# Mutational analysis of a nanobody interface on the CRISPR-associated endonuclease Cas2

The target is the bacterial CRISPR-associated endonuclease Cas2, and the binder is a nanobody; residues are numbered sequentially along each chain shown.

Target sequence: MLLLISYDLSKPGRDYSTLHQAIQRVGTWWHCLESVWIVETNRQAIDVRDEIKKYIDANDKLVVLRVGGGWGTYNLDNDCNRWLETRM

Starting nanobody sequence: QVQLVESGGGLVQAGGSLRLSCTASGRTSNILSMAWFRQAPGKEREFLATVRWRSGSTYYMDSVKGRFTISRDKGKNTVYLQMDSLKPEDTAVYYCTAMRLGPYGEQYWGQGTQVTVSS

Here is the predicted structure of the unmutated complex.
């Protein structure tokens, strides 16, 4: 299944490499918007939320949603669109 | 997909200044941020500073805040590190990195440039 992960970081200039690595460990990943990821995983949205929140601050915001079906993009690279085409 | 080339390293006396440059080439669309790391002999690689490519927002580690300044020139695909008040402990290989949006290969590294600060 596909999960969308979106966050608002209160200090977006910081080094978030550990957050990125944590998301990448969830499964095959898509990161084609600055604060939006899609991951292919068998894990539940709540369990992924609980893992990812360990890598952000108490002032940050996070949502994890199951997604699928119809999709559309604007002005994304072809590899980003192809990833969605093959998995949605 | 992205090649990064650092320049501007060298030998400088303590208290001196250097300006490092790093130019990105290849598939440079959708660069999210560029950053500087360093690695002294026998030590782990250390993050120093980053700049968000679109906004220009910056972030610094406390160890260099106030002495180092990161900046970028989007037209030249170049990030800079102005290093002032250099200390012998700043001696290291300095690496440029770039993070690019996409579902494949997110982070790219340069070959590094040596900075040596003498007493």
């Amino acid at each position: 299944m596909l999960l969308l992960i979106s966050y608002d970081l209160s200090k977006p200039g910081r080094d978030y490499s550990t957050l990125h690595q944590a998301i990448q460990r969830v499964g095959t990943w898509w990161h084609c918007l600055e604060s939006v990821w899609i991951v292919e995983t068998n894990r539940q949205a709540i369990d992924v939320r609980d893992e990812i929140k360990k890598y952000i601050d108490a002032n940050d915001k996070l949502v994890v949603l199951r997604v699928g079906g119809g999709w559309g993009t604007y002005n994304l690279d072809n590899d980003c669109n192809r990833w969605l085409e093959t998995r949605m | 997909q992205v090649q990064l080339v650092e320049s501007g390293g060298g030998l400088v006396q303590a208290g001196g200044s250097l300006r490092l440059s790093c130019t990105a080439s290849g598939r440079t669309s959708n660069i999210l941020s560029m950053a500087w790391f360093r690695q002294a002999p026998g030590k782990e690689r250390e993050f120093l500073a980053t700049v968000r490519w679109r906004s220009g927002s910056t972030y610094y580690m406390d160890s260099v805040k106030g002495r180092f300044t990161i900046s970028r020139d989007k037209g030249k695909n170049t990030v800079y590190l102005q290093m002032d008040s250099l200390k012998p402990e700043d001696t290291a290989v300095y690496y440029c990195t770039a993070m690019r949006l996409g579902p494949y290969g997110e982070q790219y590294w340069g070959q590094g440039t040596q900075v040596t600060v003498s007493s």

Nothing here is measured at the bench: the structures are computed, and each effect is called from a structure prediction model's own score for the interface.

## M99E + P103M

The affinity of the M99E + P103M variant probably rises above that of the parent, here the starting nanobody. Both mutations lie in CDR3. In the parent, Met99 rests against His20 of the target, whereas Glu99 forms a hydrogen bond to it. Pro103 sits against target residues Trp30, Asp79, Cys80 and Trp83, and Met103 keeps all four contacts. The new polar contact with His20 may contribute to the gain, but the mutations arrive together and neither can be credited alone. This variant becomes the parent.

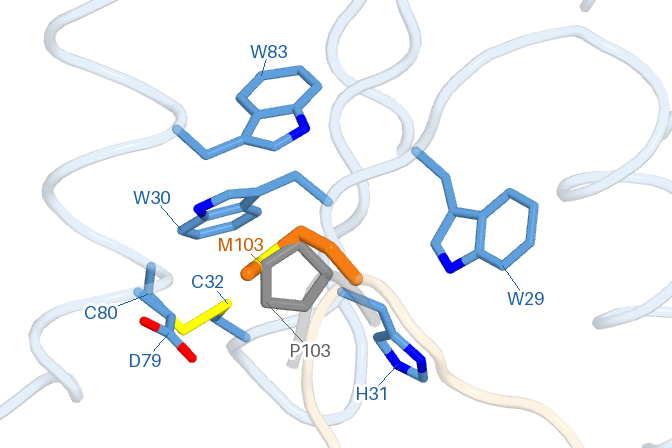
Close-up of P103M, with the old side chain in gray, the new one in orange and target residues, including Trp30, Asp79, Cys80 and Trp83, in blue. Here and below, any dashes link polar atoms that lie close in one sampled model; the text follows the consensus of the predictions, so the two can differ.

## L32Y + S33I

L32Y + S33I in the binder is likely a better binder than the parent. Both positions belong to CDR1. Leu32 lies against Glu34 of the target, and Tyr32 occupies the same place. Neither Ser33 nor Ile33 makes a steady contact with the target. The other differences are indirect: in CDR2, Thr50 gains a hydrogen bond to the backbone of target Gly13 and Arg52 gains one to the backbone of Pro12, while Glu99 loses its hydrogen bond to His20. Better placement of CDR2 may account for the gain, although the contacts do not show which mutation brings it about. Both are carried forward.

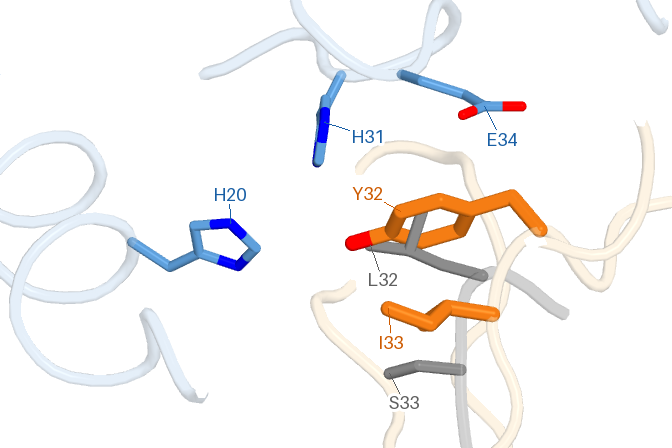
Close-up of L32Y and S33I, with target residues His20, His31 and Glu34.

## R52Q + L101W

Relative to the parent, R52Q + L101W is predicted to bind much worse. Arg52, in CDR2, forms a salt bridge with Glu34 of the target and also contacts Pro12, including a hydrogen bond to its backbone. Leu101, in CDR3, nestles against His31, Cys32 and Leu33. The model does not place either new side chain reliably, so no replacement contacts can be read. Glutamine is uncharged and cannot restore the salt bridge, which may be part of the loss, but the much bulkier tryptophan changes at the same time. The parent is retained.

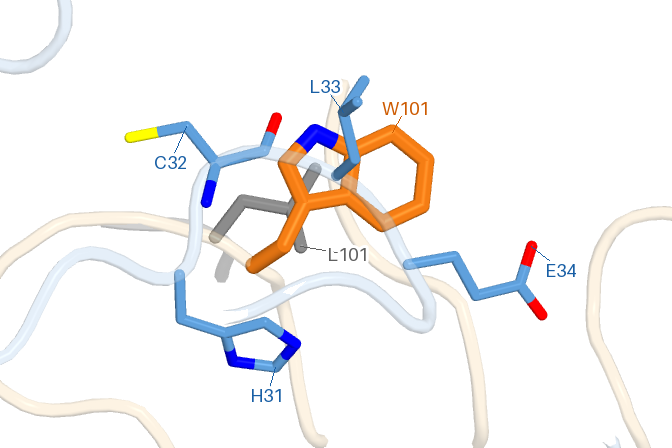
Close-up of L101W, with target residues His31, Cys32, Leu33 and Glu34.

## L101V + Y104R

With L101V + Y104R, this binder is predicted to grip the target worse. Val101 still touches target residues Cys32 and Leu33 and reaches Glu34, but it gives up the parent's contact with His31. At position 104, also in CDR3, the original tyrosine only grazes Trp29, and arginine does no more. Elsewhere, the binder's Arg27 and Arg100 each gain a salt bridge with Asp77 of the target, yet these additions do not rescue the variant. Valine is smaller than leucine and may fill its site less well; the pairing leaves this unproven. The parent stays in place.

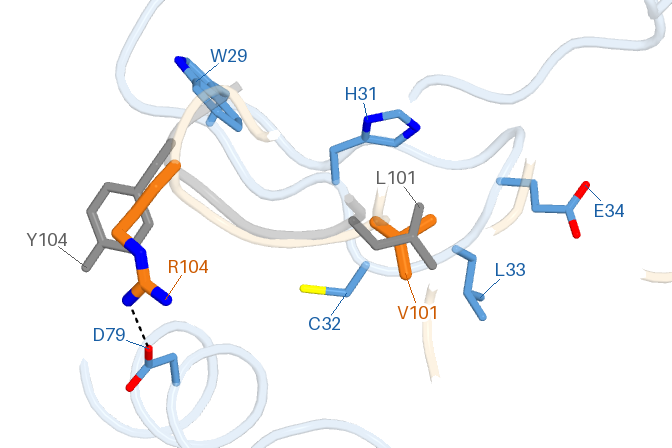
Close-up of L101V and Y104R, with target residues including Trp29, His31, Cys32, Leu33 and Glu34.

## Y32S + M103I + Y104N

Probably, Y32S + M103I + Y104N leaves the binder holding the target far less tightly. In the parent, Tyr32 covers Glu34 of the target, Met103 contacts Trp30, Asp79, Cys80 and Trp83 while its backbone hydrogen-bonds to Trp29, and Tyr104 makes only marginal contact with Trp29. None of the three new side chains has a dependable position in the model. Serine offers much less surface than tyrosine, which may weaken the CDR1 contact, but three simultaneous mutations cannot be disentangled. The parent is unchanged.

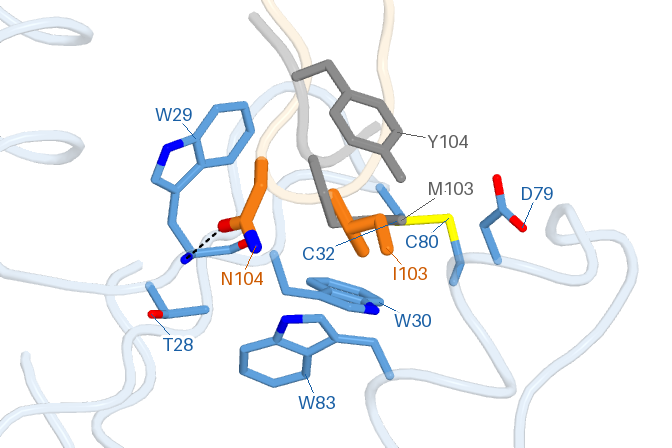
Close-up of M103I and Y104N, with target residues including Trp29, Trp30, Asp79, Cys80 and Trp83.

## E99L + M103D

The affinity of the E99L + M103D variant probably sinks far below that of the parent. Glu99 has only a glancing contact with His20 of the target in this parent, and Leu99 gains contacts with both Tyr16 and His20. At position 103 the change runs the other way: methionine's broad contact shrinks to Trp83 alone, and the backbone hydrogen bond to Trp29 disappears. In CDR2, the hydrogen bonds from Thr50 and Arg52 to the target backbone are also lost, as is the contact between Tyr59 and Arg14. Small gains by Ile33, Phe47 and Leu101 do not compensate. A short, charged aspartate is probably a poor substitute beside tryptophans, though E99L may also contribute. The parent remains.

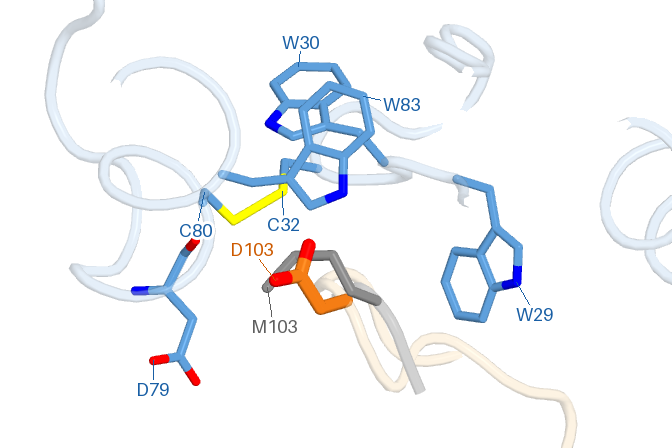
Close-up of M103D, with target residues including Trp29, Trp30, Asp79, Cys80 and Trp83.

## M103P + Y104N + G105S

M103P + Y104N + G105S in the binder is likely a better binder than the parent. Pro103 restores the starting residue and keeps contact with target residues Asp79, Cys80 and Trp83, giving up Trp30 and the backbone hydrogen bond to Trp29. Next to it, Asn104 rests on Trp29, pairs with it backbone to backbone, and adds a side-chain hydrogen bond to its backbone. The backbone of Ser105 also hydrogen-bonds to Trp29, where Gly105 made only slight contact. Glu99 recovers its hydrogen bond to His20, Leu101 reaches Glu34, and Glu106 settles on Trp29. The gain may reflect this firmer hold on Trp29, but it belongs to the three mutations jointly. All three are carried forward.

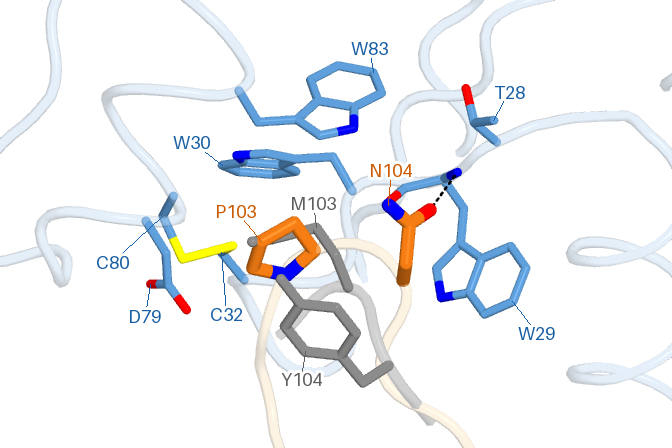
Close-up of M103P and Y104N, with target residues including Thr28, Trp29, Asp79, Cys80 and Trp83.

## Y32I + P103L

Relative to the parent, Y32I + P103L is predicted to bind much worse. Tyr32 lies over His31 and Glu34 of the target, and Pro103 sits against Asp79, Cys80 and Trp83. Neither isoleucine nor leucine is positioned reliably by the model, so the contacts do not explain the loss, and the share of each mutation in it stays unknown. The parent stands.

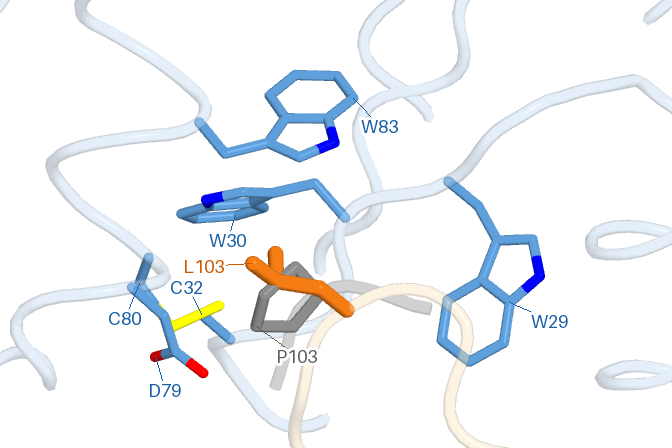
Close-up of P103L, with target residues including Trp30, Asp79, Cys80 and Trp83.

## N104D + S105F

With N104D + S105F, this binder is expected to grip the target worse. Asp104 keeps the hydrogen bonds that Asn104 makes with the backbone of target Trp29, and it adds a hydrogen bond to Trp83 and contact with Thr28. Phe105, by contrast, loses the backbone hydrogen bond that Ser105 makes to Trp29 and only brushes Gln24, Trp29 and Asp79. That lost bond is a possible cause, but the added negative charge at position 104 is not tested separately. The parent is kept.

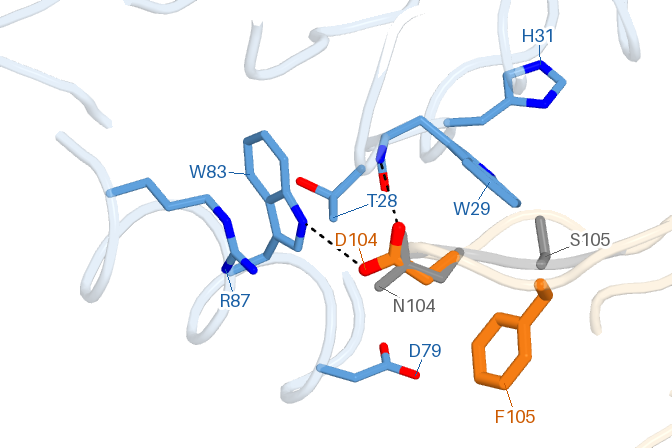
Close-up of N104D and S105F, with target residues including Thr28, Trp29, Asp79 and Trp83.

## N30S + Y32F + S105G

Probably, N30S + Y32F + S105G leaves the binder holding the target less tightly. In CDR1, Asn30 hydrogen-bonds to Asp77 of the target, while the shorter Ser30 makes only slight contact with it. Phe32 retains tyrosine's contacts with His31 and Glu34 and adds His20. In CDR3, Gly105 lacks the backbone hydrogen bond that Ser105 makes to Trp29. Two polar contacts are therefore lost, a plausible reason for the decline, although no single mutation is isolated. The parent is retained.

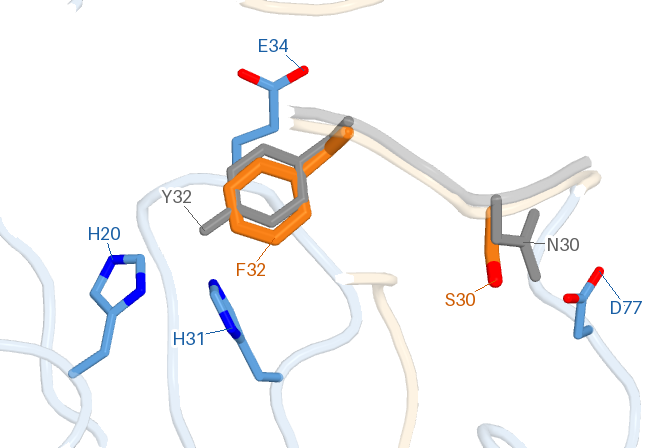
Close-up of Y32F and N30S, with target residues His20, His31, Glu34 and Asp77.

## Y32N + N104P

The affinity of the Y32N + N104P variant probably sinks far below that of the parent. The mutations remove Tyr32 from its place over target residues His31 and Glu34, and Asn104 from its contact and hydrogen bonds with Trp29. The model gives no trustworthy position for either replacement. Proline's backbone is less able to hydrogen-bond than that of other residues, which may disturb the pairing with Trp29, but the smaller Asn32 could be equally important. The parent remains.

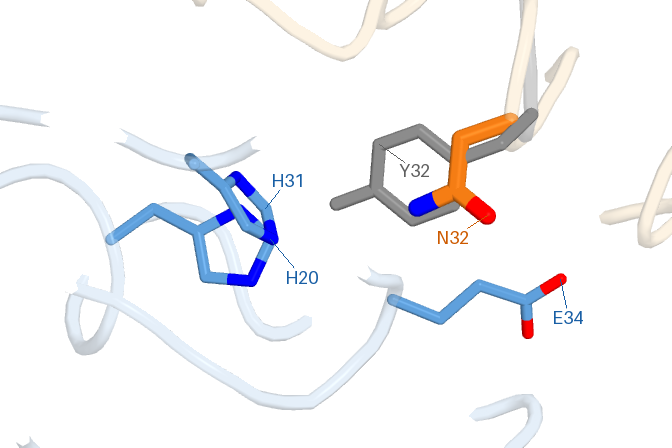
Close-up of Y32N, with target residues His20, His31 and Glu34.

## Y32L + R52Y

Y32L + R52Y in the binder is likely on par with the parent. Leu32 keeps the contact with Glu34 of the target but loses the one with His31. Tyr52 gives up the salt bridge that Arg52 forms with Glu34 and lies against Gly13 instead. The new contact may offset the lost charge pair, so neither Tyr32 nor the salt bridge appears indispensable in this setting. With no predicted gain, the parent is kept.

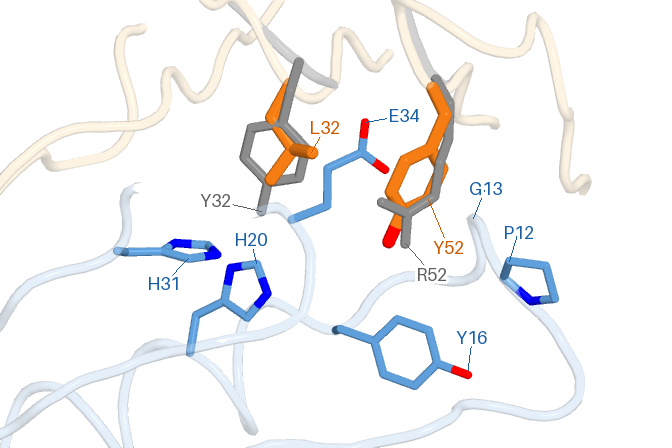
Close-up of Y32L and R52Y, with target residues including Pro12, Gly13, His31 and Glu34.

## L101A + S105R

Relative to the parent, L101A + S105R is predicted to bind much worse. Leu101 contacts His31, Cys32, Leu33 and Glu34 of the target, and the backbone of Ser105 hydrogen-bonds to Trp29. Neither new residue is modelled with a dependable position. Alanine is too small to fill the space leucine occupies, which may explain part of the drop, but the long, charged Arg105 is introduced with it. The parent stays as it is.

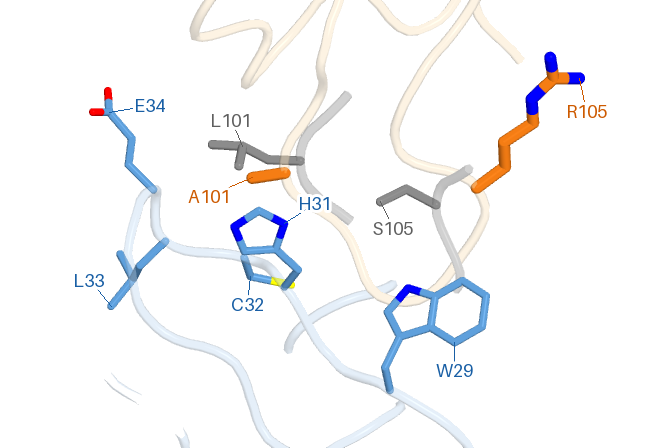
Close-up of L101A and S105R, with target residues Trp29, His31, Cys32, Leu33 and Glu34.

## Y59E + L101N

With Y59E + L101N, this binder is predicted to grip the target far worse. Tyr59, in CDR2, covers target residues Gly13 and Arg14; Glu59 touches Lys11 and Gly13 instead. Asn101 keeps contact with Cys32 and Leu33 and forms hydrogen bonds to the backbones of His31 and Leu33, but it loses the contact with Glu34. Asparagine's polarity may suit this leucine site poorly despite the new hydrogen bonds, though the loss of Tyr59 is not separated from it. The parent is unchanged.

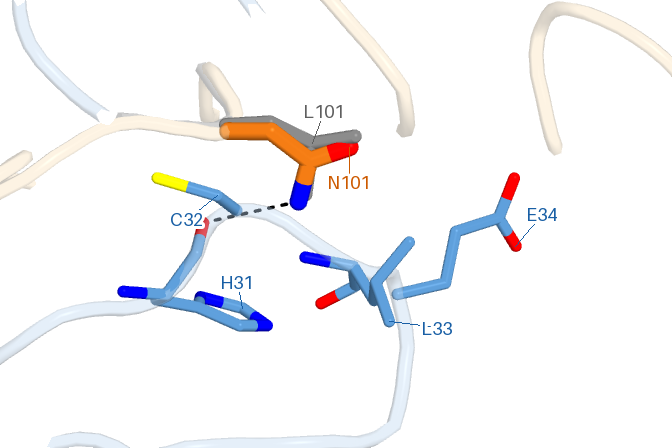
Close-up of L101N, with target residues His31, Cys32, Leu33 and Glu34.

## N104M + E106P

Probably, N104M + E106P leaves the binder holding the target more tightly. Met104 keeps the backbone pairing with Trp29 of the target and lies against both Thr28 and Trp29, but gives up the side-chain hydrogen bond of Asn104. Glu106 touches Trp29, whereas Pro106 has no steady contact, and Ser105 loses its backbone hydrogen bond to Trp29. The flexible, nonpolar methionine may suit this surface, but the effect of E106P is not isolated. Both mutations are carried forward.

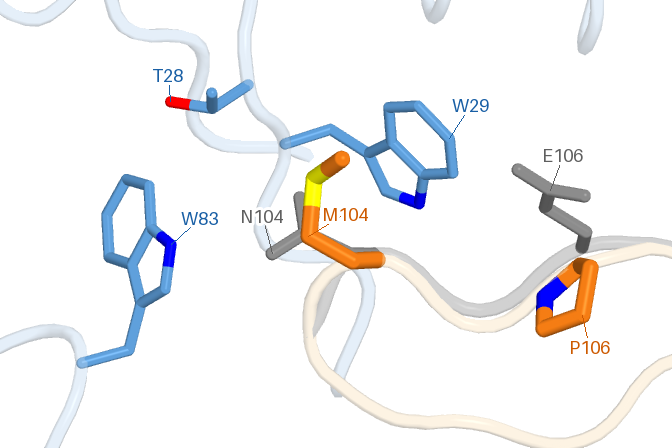
Close-up of N104M and E106P, with target residues Thr28, Trp29 and Trp83.

## G102E + P103W

The affinity of the G102E + P103W variant probably sinks far below that of the parent. Glu102 preserves the backbone pairing of Gly102 with His31 of the target, but brings a negative charge close to Asp79. Trp103 contacts Trp30, Asp79 and Trp83 and hydrogen-bonds to the backbone of Asp79, while losing Cys80. Repulsion between the like charges is a plausible reason for the loss, although the bulk of Trp103 may matter too. The parent is retained.

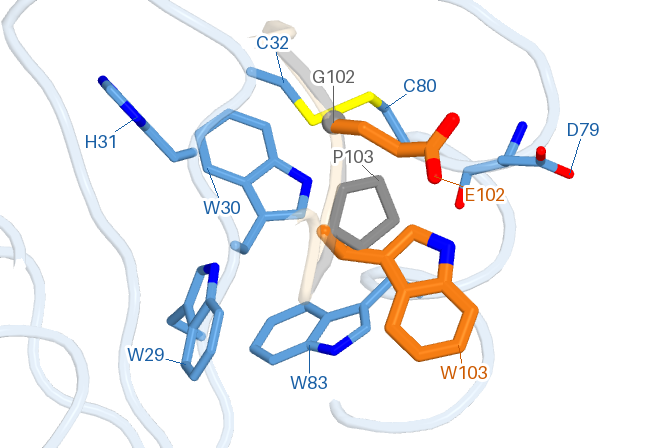
Close-up of P103W and G102E, with target residues including Trp30, His31, Asp79, Cys80 and Trp83.

## E99H + M104Y

E99H + M104Y in the binder is likely a poorer binder than the parent. His99 keeps the hydrogen bond to His20 of the target and adds packing against it, and Tyr32 also gains contact with that residue. Tyr104 holds on to Thr28 and the backbone pairing with Trp29, touches Trp83 and hydrogen-bonds to Arg87, but loses methionine's packing on Trp29. That loss may outweigh the new contacts; the list as a whole does not clearly explain the result. The parent stands.

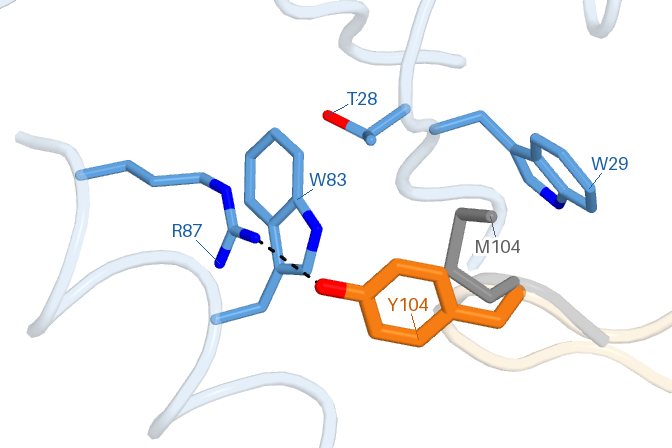
Close-up of M104Y, with target residues Thr28, Trp29, Trp83 and Arg87.

## R54E + G102Y + S105N

Relative to the parent, R54E + G102Y + S105N is predicted to bind the target less well. Position 54, in CDR2, has no steady contact with the target before or after the mutation. Tyr102 keeps the backbone pairing with His31 and adds contacts with Asp77 and Asp79, including a hydrogen bond to Asp79. Asn105, like Ser105, only skims Gln24 and Trp29. The contacts do not account for the loss; a bulky side chain in place of glycine may carry a cost they do not show. The parent remains.

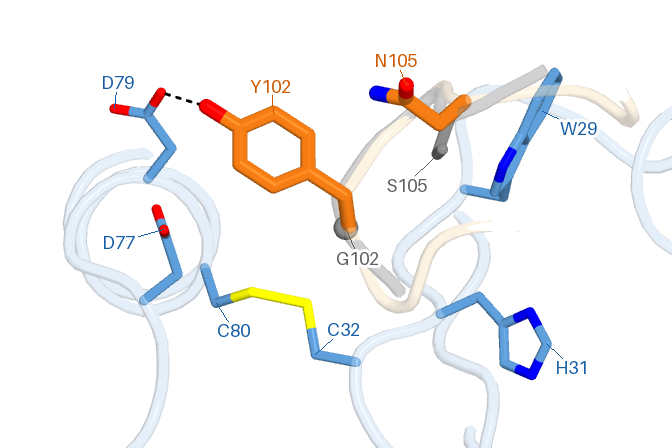
Close-up of G102Y and S105N, with target residues including Trp29, His31, Asp77 and Asp79.

## E99H + P103I + S105M

With E99H + P103I + S105M, this binder is predicted to grip the target about the same. His99 again hydrogen-bonds to His20 of the target and packs against it. Ile103 keeps proline's contacts with Asp79, Cys80 and Trp83 and adds Trp30, while Met105 makes the same slight contacts as Ser105. Tyr32 gains contact with His20, and Arg52 a hydrogen bond to Tyr16. These additions bring no predicted advantage, perhaps because the replaced side chains already serve adequately. The parent is kept.

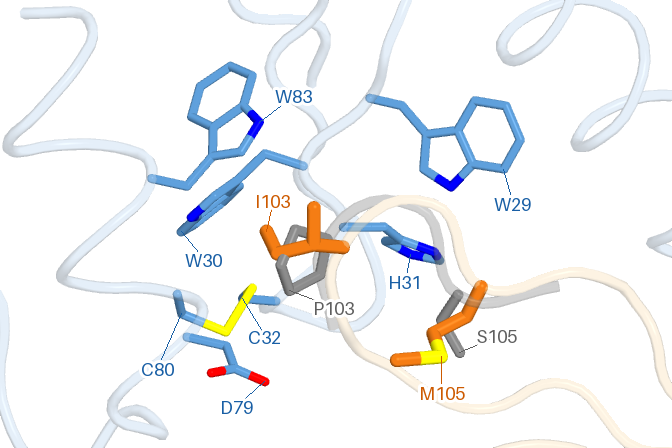
Close-up of P103I and S105M, with target residues including Trp29, Trp30, Asp79, Cys80 and Trp83.

## The best design

The best design overall is the N104M + E106P variant, which also carries L32Y, S33I, M99E and G105S; position 103 is back to its original proline. It is predicted to bind far better than the starting nanobody, with moderate confidence in the modelled interface.

Final nanobody sequence: QVQLVESGGGLVQAGGSLRLSCTASGRTSNIYIMAWFRQAPGKEREFLATVRWRSGSTYYMDSVKGRFTISRDKGKNTVYLQMDSLKPEDTAVYYCTAERLGPMSPQYWGQGTQVTVSS

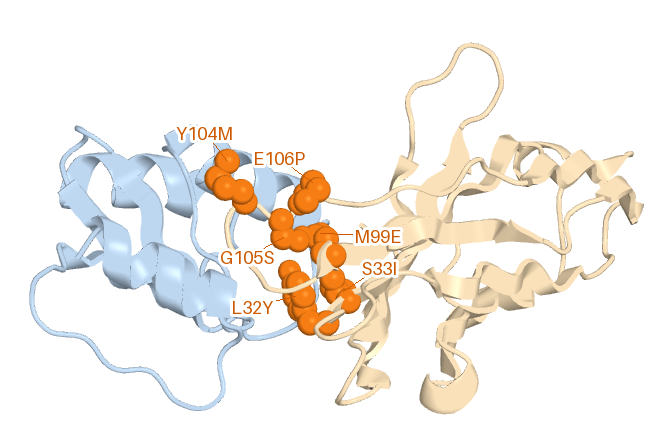
The whole final complex, with the target in pale blue, the binder in pale orange and the side chains that differ from the start shown as orange spheres.

## What this target wants from a binder

The predictions favor a CDR3 that fills the target surface around His31, Cys32 and Leu33 with a leucine at position 101. Valine, tryptophan, alanine and asparagine all accompany losses there, most of them large, although always alongside another mutation. Next to it, Gly102 is best left alone: glutamate and tyrosine both keep its backbone pairing with His31, yet neither variant improves. An added acid near Asp79 is a particular risk.

At position 103, against Asp79, Cys80 and Trp83, a compact proline is favored. Methionine also appears in an improved variant, and isoleucine holds level in one combination but not in another. Aspartate, leucine and tryptophan all come with large losses. At position 104, methionine against Thr28 and Trp29 is the best choice found, with asparagine a workable earlier one; arginine, aspartate, tyrosine and proline do not help in their combinations. Position 99 favors a polar side chain that can hydrogen-bond to His20. Glutamate serves well, and histidine can hold level.

In CDR1, position 32 favors a large side chain over His31 and Glu34. Tyrosine is the best found and leucine can match it, while serine, asparagine and isoleucine appear only in much weaker variants. Asn30, which hydrogen-bonds to Asp77, is reasonable to keep. In CDR2, Arg52 pairs with Glu34, but tyrosine can stand in for it when Leu32 is present. Tyr59 is worth keeping against Gly13 and Arg14, since its one replacement, by glutamate, accompanies a large loss.

Added contacts alone are a poor guide, as several variants gain them and still fall behind. Every mutation was tested in combination with at least one other, so these preferences remain provisional, and whether any of these designs really binds Cas2 is unknown.